# Substitutions in a nanobody designed against a subtilisin inhibitor domain-containing protein

The target was a subtilisin inhibitor domain-containing protein from Actinophytocola.

Target sequence: MNLTRIGGALLAAALPFAVTGVASASTSTSLTLTLSSPDGVEEVVELECDPPGGSHPNAKSACVELHMAQGDFDKLADHQPSASCTMEYRPLTAEARGTWHGNPADWRHEFGNDCTLRAATGSVFRF

Starting nanobody (VHH), numbered sequentially along the chain: QVQLVESGGGLVQPRGSLRLSCAASGFTSDILLISWYRQAPGKEREMVSTILWDGSGTNYSDSVKGRFTISRDNAKNTVYLHMNSLKPEDTAVYYCNAYSDYDYPWGQGTQVTVSS

All structures and effects on binding were computed by a structure prediction model, so they are plausible estimates rather than measurements.

1. Together, G57P in CDR2 and Y99H in CDR3 were predicted to destabilize the complex greatly relative to the starting design, which remained the reference. Y99 had hydrogen-bonded to the backbone of target C49 and rested against target P52, C63, V64 and H67, while G57 had only grazed target M68. The variant could not be placed reliably. Histidine may have filled the tyrosine's site poorly, or proline may have strained CDR2.

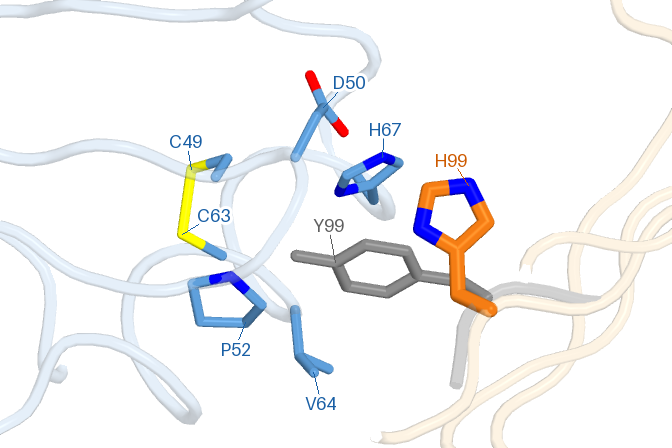
Y99H near target C49, P52, C63 and H67, overlaid on the earlier pose, with the old side chain gray, the new one orange and target residues blue. In every panel, a dashed line is a polar contact in that particular model; some don't hold up in repeat predictions, and the text doesn't count them.

2. T58V and N59D in CDR2, with Y104W in CDR3, were predicted to destabilize the complex. The tryptophan kept the contact with target D50 and added target H67 and H101. However, position 59 traded its packing and backbone hydrogen bond at target M68 for contact with target H79, and binder L32 lost target K60. These losses plausibly outweighed the gains, while position 58 stayed peripheral.

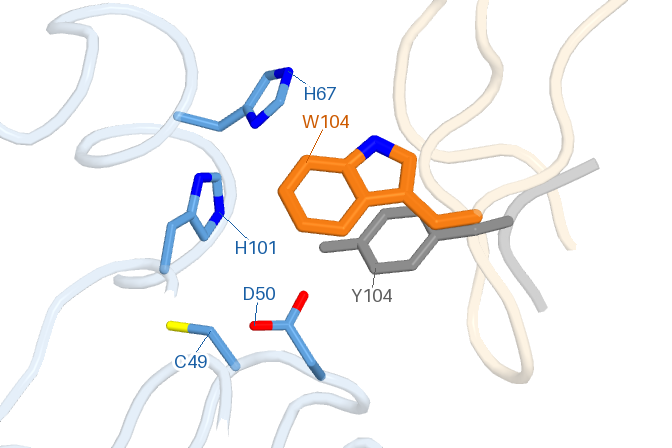
Y104W beside target D50, H67 and H101.

3. With T58Y and D101E, predicted stability was essentially unchanged, and neither was retained. Glutamate preserved the CDR3 salt bridge to target K60, while tyrosine, like threonine, only brushed target M68 and H79. A new hydrogen bond from binder Y104 to the backbone of target D50 brought no evident benefit.

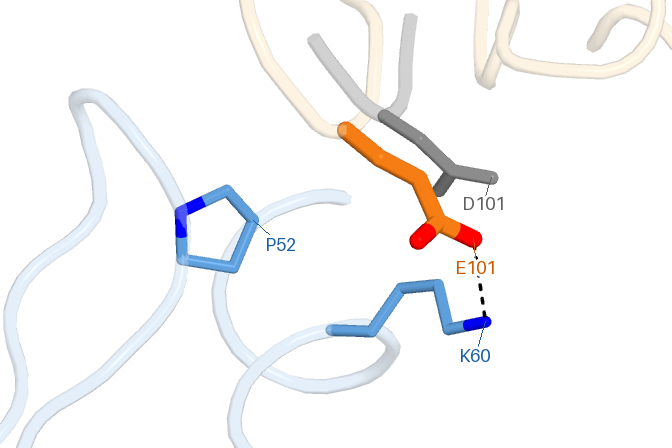
D101E with target P52 and K60.

4. A large destabilization was predicted for G57I, D101W and Y104K, which yielded no dependable pose. Tryptophan could not replace the salt bridge from D101 to target K60, a possible cause. Lysine might have been expected to suit target D50, where Y104 had rested, but its own effect could not be separated.

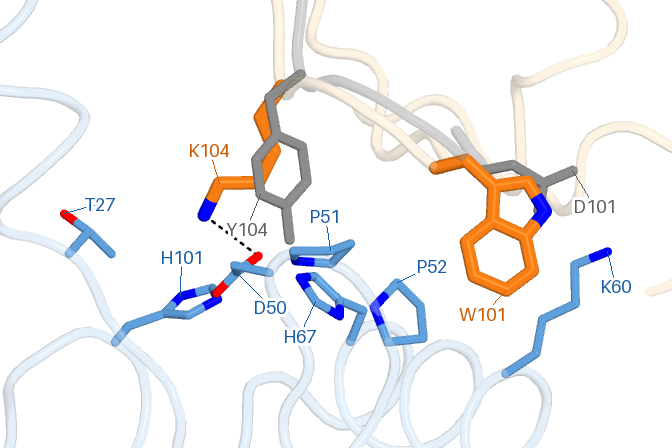
Y104K and D101W near target D50, P51, P52 and K60.

5. L32N and L33R in CDR1, combined with Y104A, were predicted to destabilize the complex severely. Both leucines had lain against target V64, with L32 also reaching target K60 and L33 target H67. Polar replacements probably suited this helical surface less well, and alanine offered little to cover target D50, although no trustworthy arrangement emerged to confirm this.

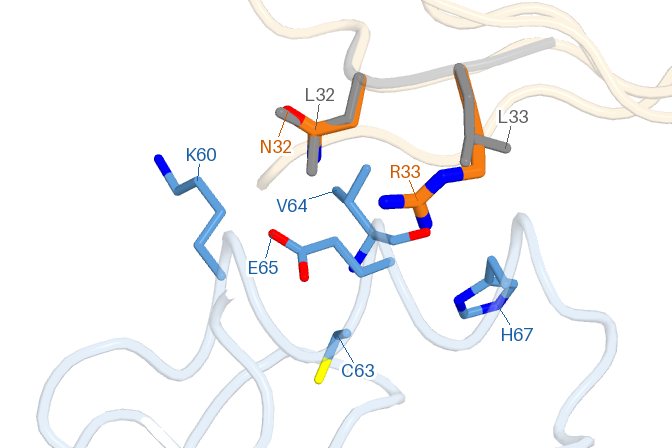
L33R and L32N overlaid on the earlier pose, near target K60, V64 and H67.

6. The combination of G57W, T58Y and Y104N was predicted to destabilize the complex. W57 settled against target M68 and H79, hydrogen-bonding to the latter, but the binder shifted. Its N59 no longer packed against target M68, and N104 only skimmed target C49 and D50. The new contacts seemed to come at the expense of existing ones.

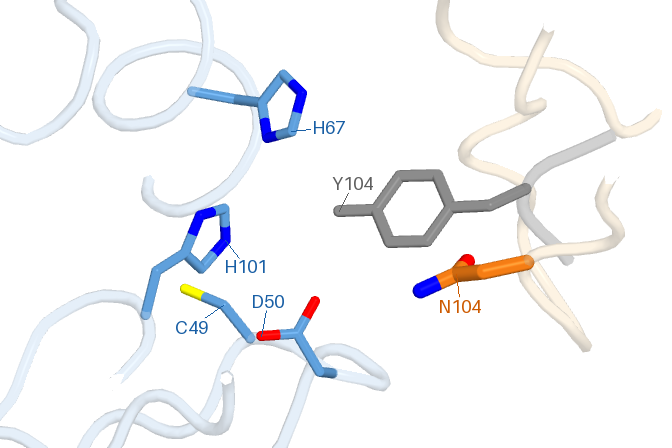
Y104N with target C49, D50, H67 and H101.

7. D101E and Y104V were predicted to stabilize the complex, and this variant became the reference. E101 kept the salt bridge and also packed against target K60, perhaps helped by its extra methylene group. Valine maintained contact with target D50 using a smaller side chain. The neutral result for D101E in round 3 suggested a role for valine or the pairing, but neither substitution was tested alone.

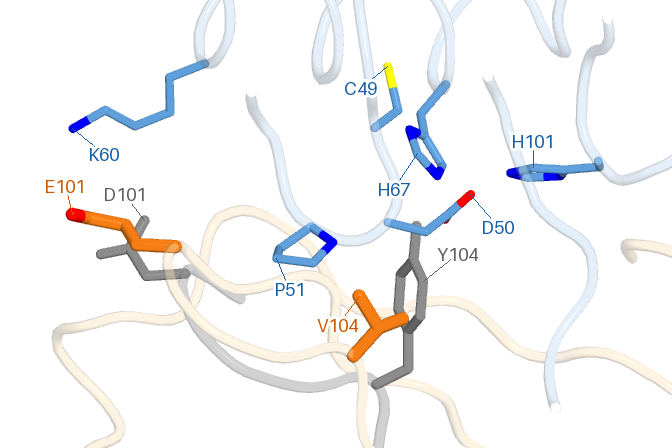
D101E and Y104V near target D50, P51 and K60.

8. Against the new reference, G57W, N59S and E101Y were predicted to destabilize the complex strongly, leaving its geometry uncertain. Tyrosine removed the charge that had paired with target K60, and serine may have been too short to reproduce the hydrogen bond from N59 to the backbone of target M68.

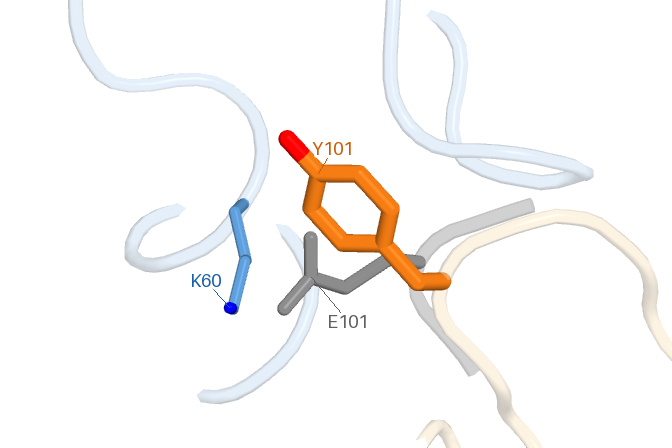
E101Y beside target K60.

9. L33Y, G57R and Y99L left predicted stability about the same, so the reference stood. Of the tyrosine's former contacts, L99 kept only target P52. Meanwhile, binder Y33, S35 and T50 gained hydrogen bonds to target H67, which may have compensated. R57 made only glancing contact with target M68 and H79.

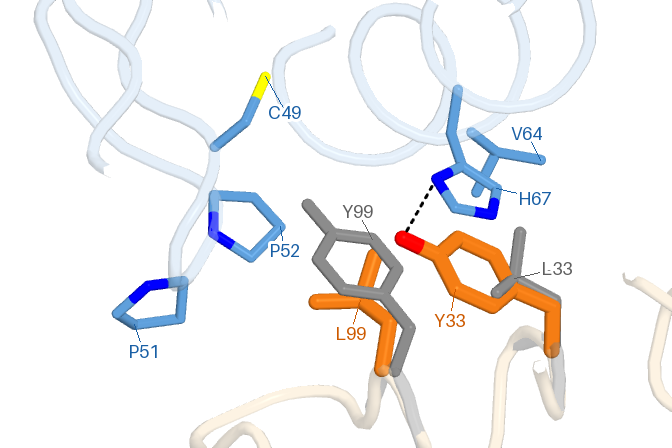
Y99L and L33Y near target P52, V64 and H67, with the old binder superimposed on the new pose.

10. Destabilization was predicted for L32D, T58Q and V104H. Yet D32 kept the leucine's contacts and added a salt bridge to target K60, and the backbone of binder Y60 gained a hydrogen bond to target Q70. Position 104 moved from target D50 to target P51 and P52. The contacts did not readily explain the result, though stripping water from the aspartate may have been costly.

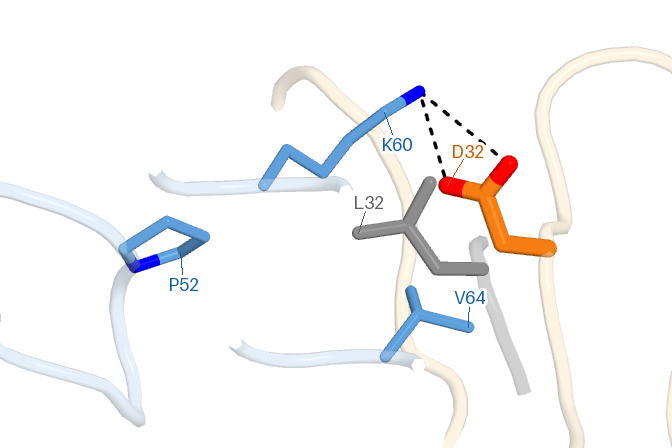
L32D with target P52, K60 and V64.

11. The CDR3 pair Y99F and S100N was predicted to destabilize the complex. Phenylalanine preserved the ring's packing but lacked the hydroxyl to bond with the backbone of target C49, while position 100 remained at the fringe of target P51 and P52. The missing bond may have mattered here, despite new contacts from framework Y37, D62 and W106 to target H101, K75 and T27, respectively.

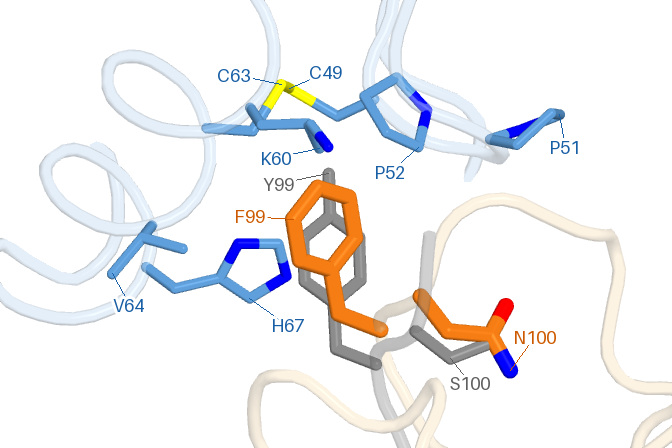
Y99F and S100N near target C49, P51, P52 and H67.

12. In CDR2, S56D and G57P were predicted to destabilize the complex. The contacts offered no explanation, since position 56 still had no consistent partner and position 57 still only grazed target M68. Proline may have restricted the loop's conformation, or the added charge may have been unfavorable.

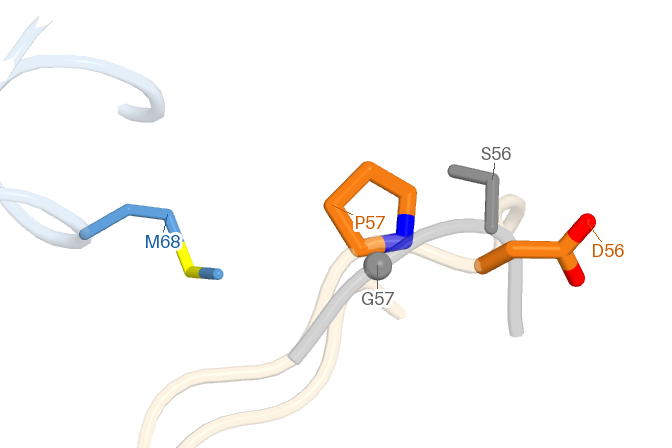
G57P and S56D with target M68.

13. L52M and T58P, also in CDR2, were predicted to destabilize the complex greatly. Whereas L52 had leaned on target M68, M52 met target V64 in a shifted pose, and position 58 lost its faint contacts. Either the change in side-chain shape or proline's constraint on the backbone could have disturbed the fit.

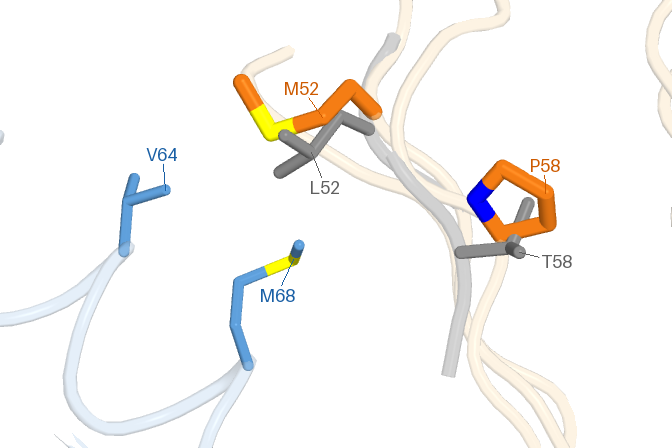
L52M and T58P with target V64 and M68.

14. Pairing L52N with the reversion V104Y was predicted to destabilize the complex. N52 scarcely reached target M68, consistent with an amide being a poorer partner for methionine than leucine is. Y104 gave up the valine's contact with target D50 and only brushed target P51, while binder Y99 lost its packing against target C49.

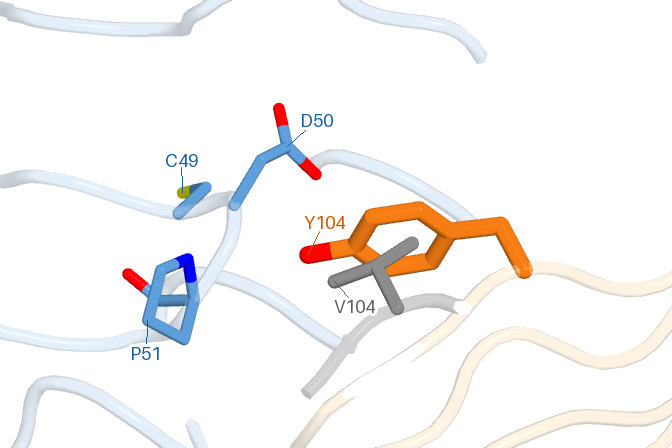
V104Y beside target C49, D50 and P51.

15. For T50W and Y99Q, the prediction was severe destabilization, with no credible binding pose. Glutamine removed the ring that had lain against target C49, P52, C63 and H67. T50 in CDR2 had made little contact with target M68, and the much larger tryptophan may have crowded the interface.

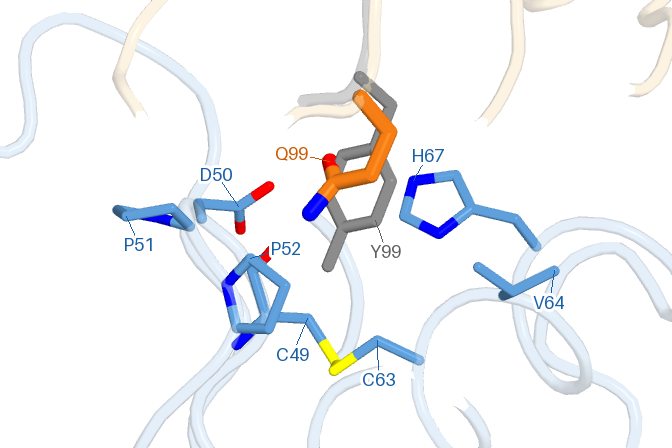
Y99Q overlaid on the earlier pose, near target C49, P52, C63 and H67.

16. L32W with Y99S made no appreciable difference to predicted stability and was not carried forward. S99 kept only marginal contacts, but in a different pose W32 hydrogen-bonded to target D50 and spread over target D50, P51, P52, C63, V64 and H67. A ring from CDR1 thus appeared to take over much of the surface vacated by CDR3.

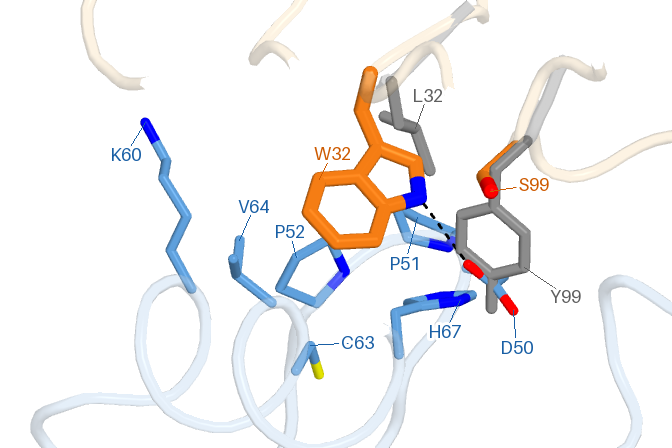
L32W and Y99S near target D50, P52, V64 and H67, with the old binder superimposed on the new pose.

17. G57R, Y99L and S100R were predicted to stabilize the complex, and all were adopted. The local contacts did not show why: L99 packed only against target H67 and lacked the tyrosine's hydrogen bond, R57 grazed target M68, D78 and H79, and R100 grazed target P51 and P52. Longer-range attraction between the arginines and acidic target residues such as D78 and D50 was one possibility. Round 9 had shared G57R and Y99L, suggesting that adding R100 or keeping L33 mattered.

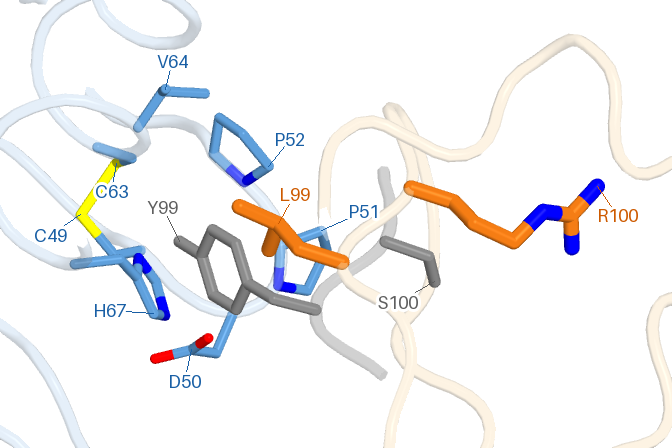
Y99L and S100R near target D50, P51, P52 and H67.

The best design overall combined D101E and Y104V from round 7 with G57R, Y99L and S100R from round 17. It was predicted to form a far more stable complex than the starting nanobody, with moderate confidence in the modelled interface.

Final sequence: QVQLVESGGGLVQPRGSLRLSCAASGFTSDILLISWYRQAPGKEREMVSTILWDGSRTNYSDSVKGRFTISRDNAKNTVYLHMNSLKPEDTAVYYCNALREYDVPWGQGTQVTVSS

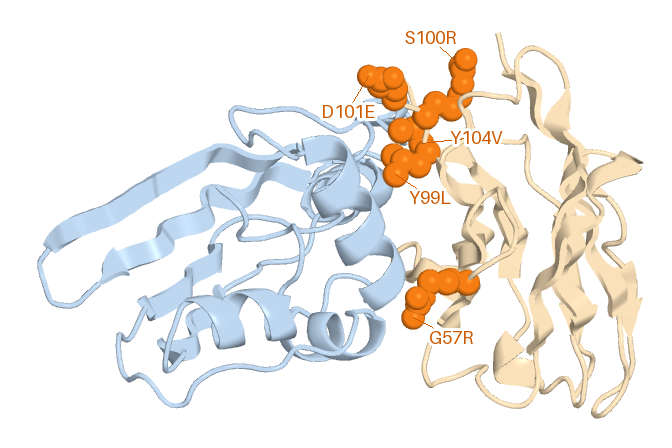
The whole final complex, with the target pale blue, the binder pale orange and side chains that differ from the start as orange spheres.

Taken together, the predictions favored nonpolar cover for the target helix bearing K60, V64, H67 and M68, supplied by binder leucines at 32, 33, 52 and 99. Around this core they favored glutamate at 101 to pair with target K60, asparagine at 59 to hydrogen-bond with target Q70 and the backbone of target H67 and M68, and a compact valine at 104 against target D50 and P51. The framework extended the final interface, with Y37 on target H101, R45 and W106 at target S26, M47 on target H67 and Q70, and D62 paired with target K75. Arginines were accommodated at the peripheral positions 57 and 100, and position 99 did not always need an aromatic ring.

The predictions disfavored variants with proline at binder position 57 or 58, small polar side chains at 32 or 52, a replacement for N59, or an aromatic residue instead of the acid at 101. Because every substitution was made alongside others, these preferences remained inferences from combinations.